A minibinder for an archaeal dephospho-CoA kinase

We began with a 68-residue helical minibinder, modelled with its fourth helix lying against the target, the GTP-dependent dephospho-CoA kinase of a Thermoprotei archaeon. All the structures and binding effects here were computed, not measured.

Target sequence: MPVTGMPERCLSLPPRLRPLLREAHRYFTSYTVEAPPREAVENTVSLVGSPTRLWLVGDVVCSNFLNHGYKPWACIVDLRSERHALPPGLRRLFLTSFGLVIEVENPPGMLCNEALEAVKRLAVQGPGLLMVKGEEDLLGLAVLLEAPIGSYLVYGIPPRRGIAIIPVNHENRAKARSLVELFEEANR

Starting binder: QFSLKAASEMTDEELKKRIKEYFKKNPLTAKNVKKILKKFEYYTEDEEDEYYEIFLKFLIFIMELFSQ

This is the structural model for those sequences.
């Protein structure tokens, strides 16, 4: 059986680089906030000046901002591999918060051109919701590569070590480009 | 060379200096970065592994140099 569902033109993350991406806040110039959800949201908005600069990755961080009254430029969330929608309450929250909804496929351990193009679309046509079938973690890299300079990437640091705030600036974009130079063509 | 045990006995500055010296002899290219990363027979993604932190520092320092 041929492998199906492979998005056009994907780059594969070398396994030896996974610790770097898990600890991305130590490689990119970043800020971290370790606080309860309300306080973390308020500190983030105070730091960046406006929620409209925020590109959030993950359903928890997205819901925390929306539930505390701050609409980011982008929410990037996982569709789940079992065809399960987000929990109904979260799905409703996200779909009622954003008029633009984009769906992309981004297989685990990969960064696909479709994901890069979706981020470019969000930058022009947002604010919006990007629903990812596969793995959303590498979408943070797509944000660093393609979102407007002056944006901020925000995600939860596993396991429960607060949130990371990574400015989309020329330095961090250059670091993201250098990292992607080490990625490999998908073998399937 | 680039053993994780030897690296774990260095300060951050010693490790950075060793990495810079390696790349004076080996052009700082994606190919050579991939090559040095593959020289580690042992590496780890397990946060509980005793060599996790030094491996991560090694990655960070190489990538910081490569991204300049």
């Amino acid at each position: 059986m041929p492998v199906t569902g492979m998005p056009e033109r994907c780059l594969s993350l070398p396994p030896r680089l996974r610790p770097l991406l898990r600890e991305a806040h130590r490689y990119f110039t970043s800020y971290t906030v370790e606080a309860p959800p309300r306080e973390a949201v308020e500190n983030t908005v105070s730091l960046v000046g406006s929620p409209t600069r925020l590109w959030l990755v993950g359903d928890v961080v997205c819901s925390n901002f929306l539930n505390h009254g701050y609409k980011p430029w982008a929410c990037i969330v996982d569709l789940r591999s079992e065809r399960h929608a987000l929990p109904p309450g979260l799905r409703r929250l996200f779909l009622t918060s954003f008029g633009l909804v984009i769906e992309v496929e981004n297989p685990p351990g990969m960064l696909c051109n479709e994901a890069l193009e979706a981020v470019k679309r969000l930058a022009v046509q947002g604010p919006g919701l990007l629903m990812v079938k596969g793995e959303e973690d590498l979408l943070g890299l797509a944000v660093l590569l393609e979102a407007p300079i002056g944006s901020y990437l925000v995600y939860g640091i596993p396991p429960r070590r607060g949130i990371a705030i990574i400015p989309v600036n020329h330095e961090n974009r250059a670091k993201a480009r250098s990292l992607v130079e080490l990625f490999e063509e998908a073998n399937r | 060379q680039f053993s994780l045990k030897a690296a774990s006995e260095m300060t951050d500055e010693e490790l950075k200096k060793r990495i810079k010296e390696y790349f004076k002899k080996n052009p700082l290219t994606a190919k050579n970065v991939k090559k040095i990363l593959k020289k580690f027979e042992y590496y780890t993604e397990d946060e509980e592994d005793e060599y996790y932190e030094i491996f991560l520092k090694f990655l960070i320092f190489i990538m910081e140099l490569f991204s300049q």

Along that helix, Phe55, Leu56 and Leu59 covered the target's Pro19 and Leu20, while Met63 reached among the target's Leu20, Tyr27, Ser178, Leu179 and Leu182. The binder's third helix met target Leu182, and the loop between these helices ran past target Arg16, Arg18 and Arg22. Each round mutated the current lead, initially this design.

Round 1. For this binder, A30P with L37H was predicted to hinder binding severely. No reliable bound arrangement emerged. Both sites lay in the third helix, where the Leu37 backbone had hydrogen-bonded to target Arg16. Proline may have disrupted the helix, or histidine may have replaced leucine poorly.

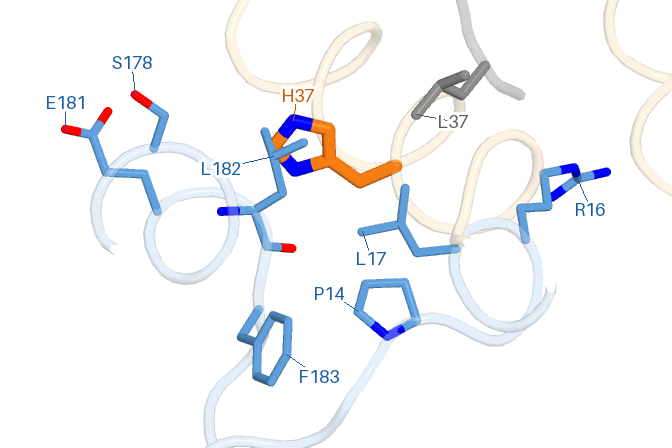
L37H overlaid on the earlier pose near target Arg16 and Leu182, with the old side chain gray, the new one orange and target residues blue. In every panel, a dashed line is a polar contact in that particular model; the text counts only contacts that most of the models share.

Round 2. Introducing F40W and M63H sharply lowered predicted binding, and the binder could not be placed with confidence. The loop's Phe40 had hydrogen-bonded to target Arg16 through its backbone, while Met63 had filled a largely nonpolar pocket. A polar ring plausibly fitted there less well, though the bulky tryptophan could also have mattered.

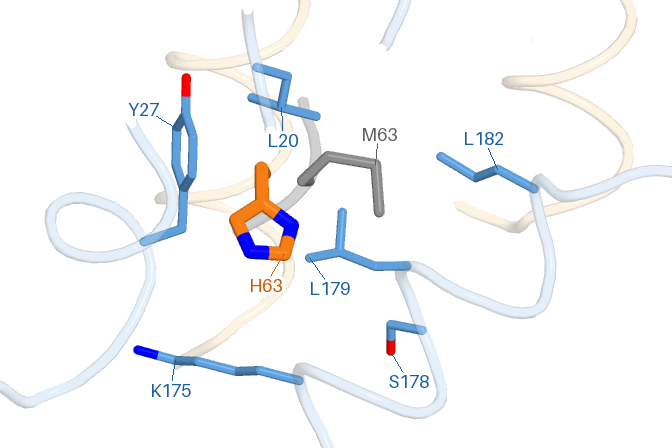
M63H among target Leu20, Tyr27, Leu179 and Leu182.

Round 3. Computed binding by the K34I and E45F variant resembled that of the current lead, which we kept. Ile34 still rested on target Leu182. Phe45 gave up the glutamate's salt bridge to target Arg18, but binder Tyr52 gained a hydrogen bond to target Arg22, so gains may have offset losses.

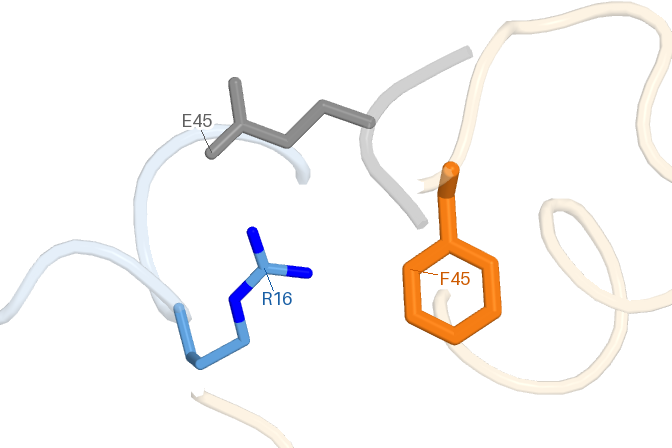
E45F near target Arg16, with the old binder overlaid on the new pose.

Round 4. The Y43Q and F55K mutations were together about neutral for predicted affinity, and were not kept. Both aromatic rings had leaned on target Arg16, and Phe55 also on target Pro19. Neither replacement made a lasting contact, suggesting that the interface could spare those interactions.

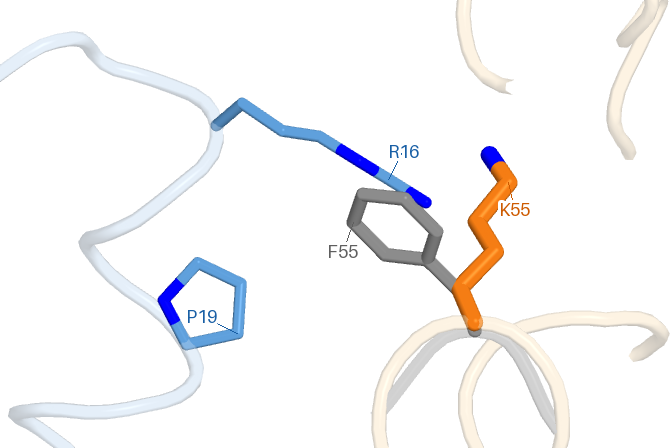
F55K beside target Arg16 and Pro19.

Round 5. Y43F with M63Q yielded a binder expected to grip far less firmly than the current lead. It had no dependable pose. The loop mutation removed only a hydroxyl, so suspicion fell on Gln63, which offered a polar amide to the target's leucines.

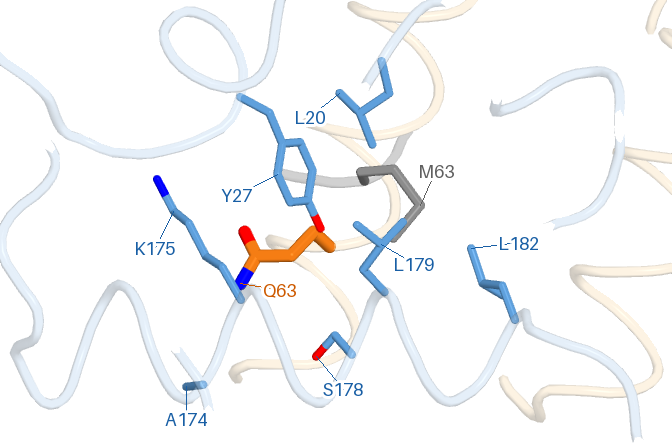
M63Q among target Leu20, Tyr27, Leu179 and Leu182.

Round 6. For this binder, E45A, F55Y and L59N were together roughly neutral in modelled binding, so the current lead stayed. Ala45 lost the contacts with target Arg18, Pro19 and Arg22, and Asn59 only grazed target Leu20. Tyr55 stayed against target Pro19 and added a hydrogen bond to the target's Arg16 backbone, perhaps compensating.

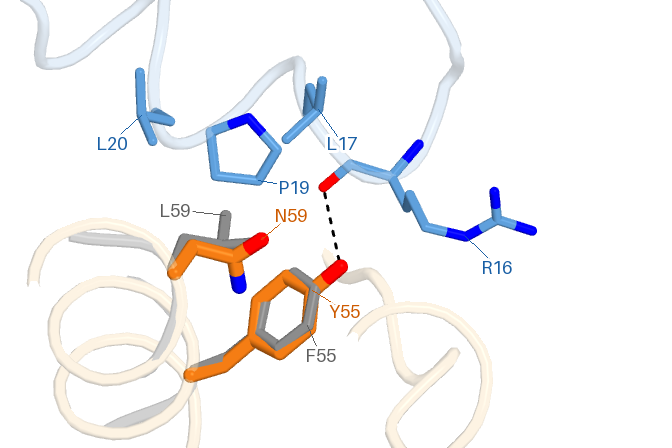
L59N and F55Y near target Arg16, Leu17, Pro19 and Leu20.

Round 7. Introducing V33Y and E47W greatly lowered predicted binding. Tyr33 still touched target Leu182, while Trp47 traded the loop's salt bridge to target Arg22 for a glancing contact with target Pro159. That bridge had also vanished in round 3 without a net cost, so the bulk of the new rings may have mattered more.

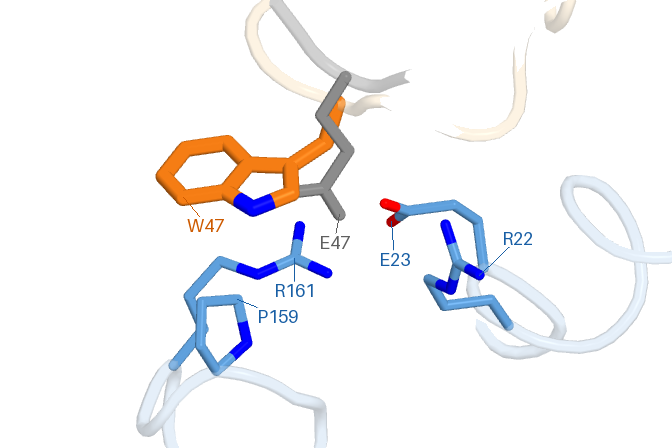
E47W with target Arg22, Glu23, Pro159 and Arg161.

Round 8. Modelled binding by the K38Y and E45Y variant was close to that of the current lead, and we kept neither mutation. Tyr38, in the third helix, settled against target Arg16 as binder Tyr43 left it. Tyr45 lay against target Arg18 without the salt bridge, in what looked like an even exchange overall.

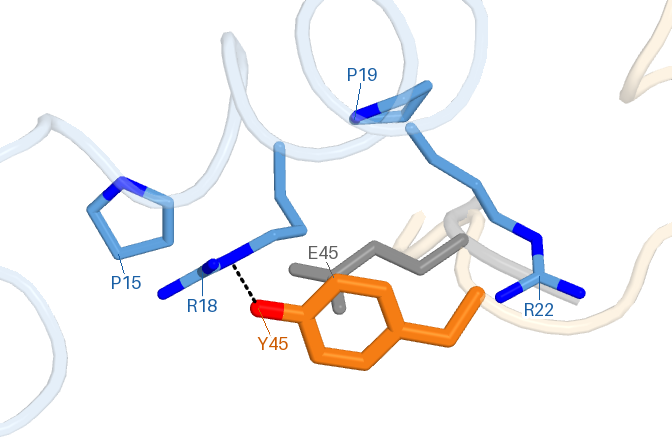
E45Y near target Arg18, Pro19 and Arg22.

Round 9. The K38F, E45L and I60Y mutations strongly reduced predicted affinity. Phe38 and Leu45 scarcely reached the target. In the fourth helix, Tyr60 extended across target Arg26 and Tyr27, while binder Leu56 lost contact with that arginine. Since other rounds had tolerated losing Glu45, crowding by Tyr60 was one possible cause.

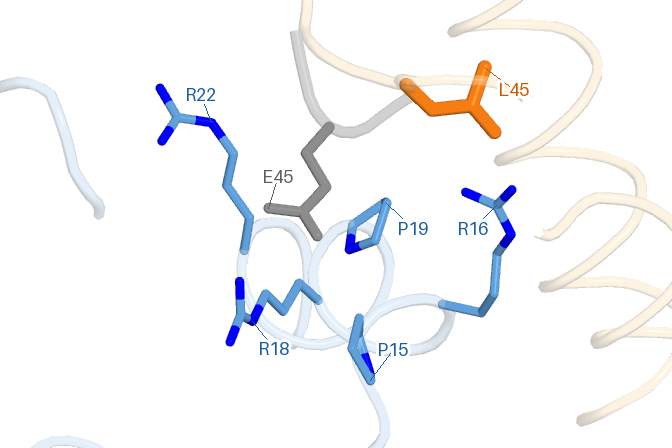
E45L near target Arg16, Arg18 and Arg22.

Round 10. A30V, E45L and M63R gave a binder predicted to hold the target much less firmly than the current lead. No trustworthy complex formed. Arginine would have brought a charge into the leucine-lined pocket that held Met63, a likely penalty, although the other mutations could have contributed.

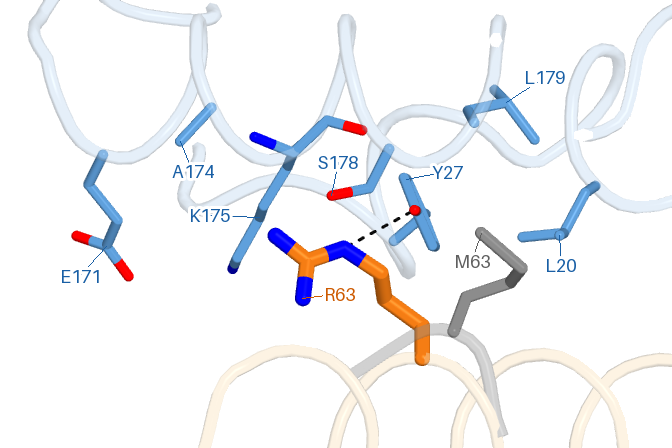
M63R near target Leu20, Tyr27, Lys175 and Leu179.

Round 11. For this binder, V33L, K34Y and F55E hindered computed binding badly. Glu55 formed a salt bridge with target Arg16, but both third-helix positions left target Leu182: Leu33 met target Leu17, and Tyr34 merely brushed target Arg16. The new charge pair apparently could not make up for a displaced helix.

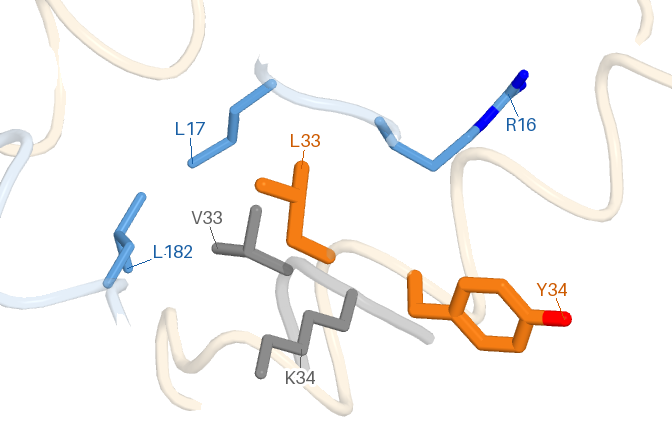
K34Y and V33L near target Arg16, Leu17 and Leu182, with the old binder overlaid on the new pose.

Round 12. Introducing E47R, M63K and E64Y cut predicted binding steeply and left the binder's placement uncertain. Arg47 reversed a charge that had paired with target Arg22, and Tyr64 added bulk where glutamate had met target Tyr27. Lys63 fitted a recurring pattern, as every variant with a polar or charged residue there had lost its pose.

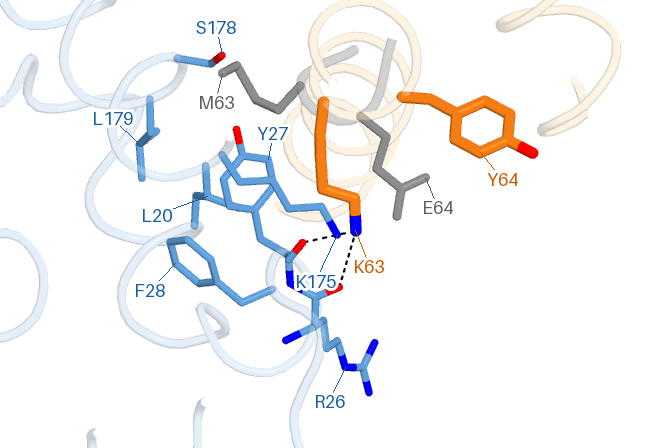
M63K and E64Y near target Leu20, Arg26, Tyr27 and Leu179.

Round 13. Predicted binding by the Y43N and S67V variant roughly matched that of the current lead, which remained in place. Asn43 let go of target Arg16, while Val67, at the end of the fourth helix, touched target Ala174 as well as Lys175. Once again, the ring at binder position 43 seemed dispensable.

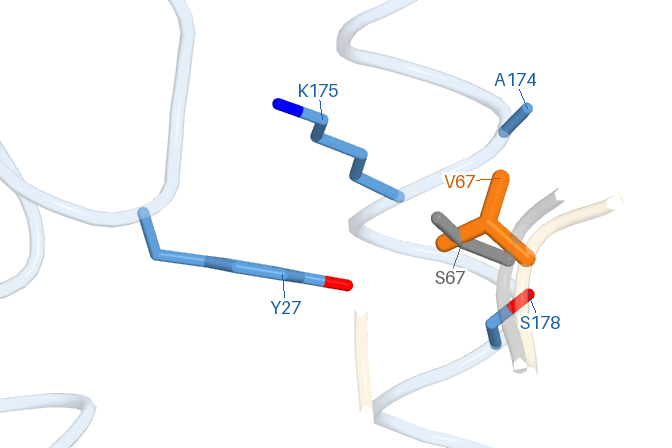
S67V beside target Ala174 and Lys175.

Round 14. The V33I and F55Y mutations enhanced predicted affinity, and this variant became the current lead. Ile33 stayed on target Leu182, which gained a contact from binder Ala30 and a hydrogen bond to its backbone from binder Lys34. Tyr55 kept a ring on target Pro19 while hydrogen-bonding to the target's Arg16 backbone. Either mutation could have helped, and in round 6 the accompanying losses may have masked a benefit from Tyr55.

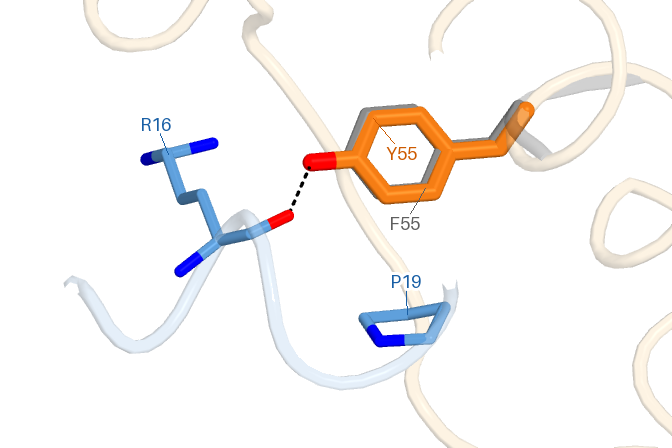
F55Y beside target Arg16 and Pro19.

Round 15. A7L, T44A and F66Y yielded a binder expected to grip more firmly than the current lead, and all three were carried forward. Tyr66 preserved the ring's contacts with target Ser178, Glu181 and Leu182 and added a hydrogen bond to that glutamate. Leu7, in the first helix, made no lasting contact, and Ala44 skimmed target Pro19 as threonine had. Binder Tyr43 gained target Pro15, while binder Glu45 lost target Arg18 and Pro19. The new hydroxyl offered the simplest explanation, but was never tested alone.

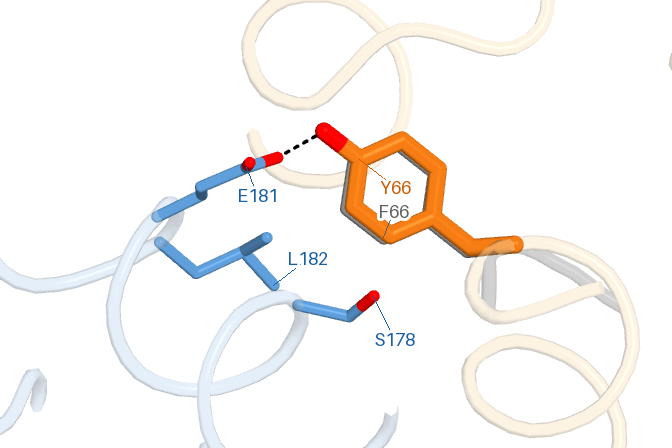
F66Y beside target Ser178, Glu181 and Leu182.

Round 16. For this binder, K17E with E48D made little difference to predicted binding, and neither was retained. These second-helix and loop positions had no steady hold on the target before or after. Binder Glu45 and Glu47 regained salt bridges to target Arg18 and Arg22, while binder Lys34 lost one to target Glu184.

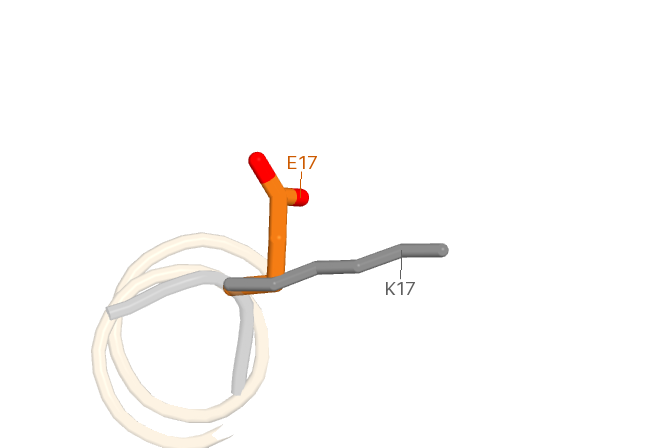
K17E on the binder, with no target residue near enough to draw.

Round 17. Introducing Y42P and S67A left computed binding essentially intact, and the current lead stood. Pro42 dropped a faint contact with target Arg16, which paired with binder Glu41, and Ala67 touched target Lys175 just as serine had. Losses along the third helix may have balanced the new salt bridge.

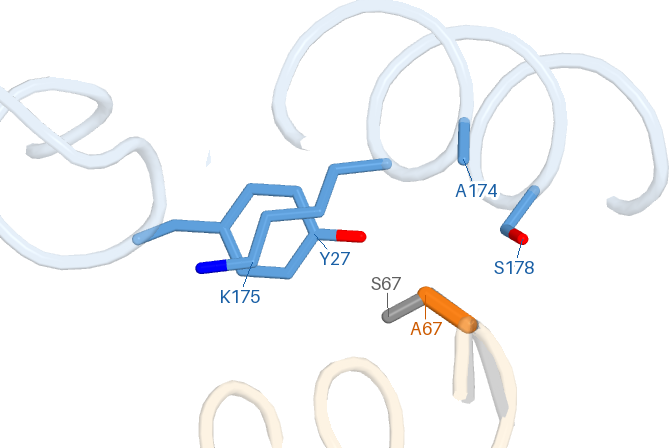
S67A near target Ala174, Lys175 and Ser178.

Round 18. Predicted binding by the F40H and S67A variant trailed that of the current lead. His40 hydrogen-bonded to target Arg16, which phenylalanine had only grazed in the current lead, but binder Tyr43 lost target Pro15. Ala67 still met target Lys175 and had been tolerated in round 17, which pointed toward His40, perhaps because the loop needed phenylalanine's support.

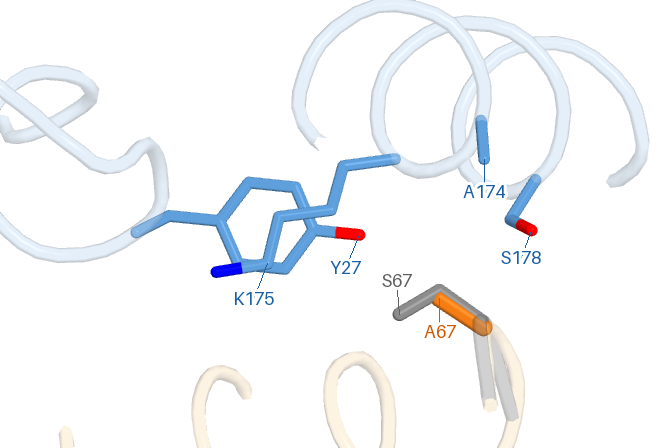
S67A with target Tyr27, Lys175 and Ser178.

The best design was therefore the one from round 15, carrying A7L, V33I, T44A, F55Y and F66Y. It was predicted to bind far better than the start, with a confidently modelled interface.

Final binder: QFSLKALSEMTDEELKKRIKEYFKKNPLTAKNIKKILKKFEYYAEDEEDEYYEIYLKFLIFIMELYSQ

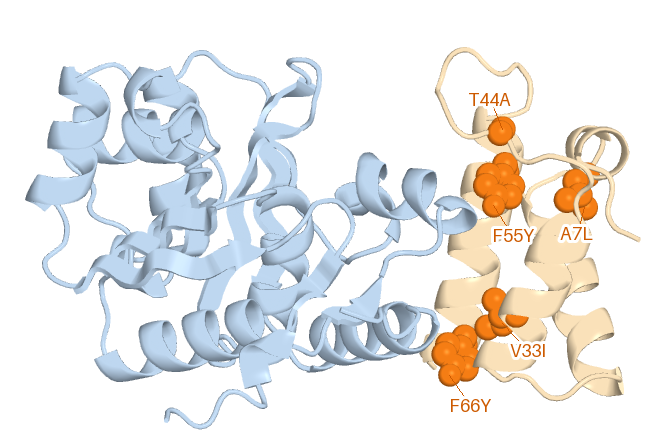
The final complex, with the target pale blue, the binder pale orange and the side chains that differ from the start as orange spheres.

So what did this target want? The predictions favored a nonpolar core on the binder's fourth helix, with Leu56 and Leu59 over target Pro19 and Leu20, and above all Met63 in the leucine-lined pocket. On either side, they favored tyrosines at binder positions 55 and 66, which kept their ring contacts while hydrogen-bonding to the target's Arg16 backbone and Glu181. In the third helix, they favored a compact, branched residue such as Ile33 against target Leu182. Binder positions 43, 45 and 67 accepted variety, and the loop's salt bridges appeared optional. Because mutations always came in groups, these preferences remained inferences, as did the things to avoid: polarity or charge at binder position 63, proline within the third helix, large rings at 33 or 60, and replacement of Phe40.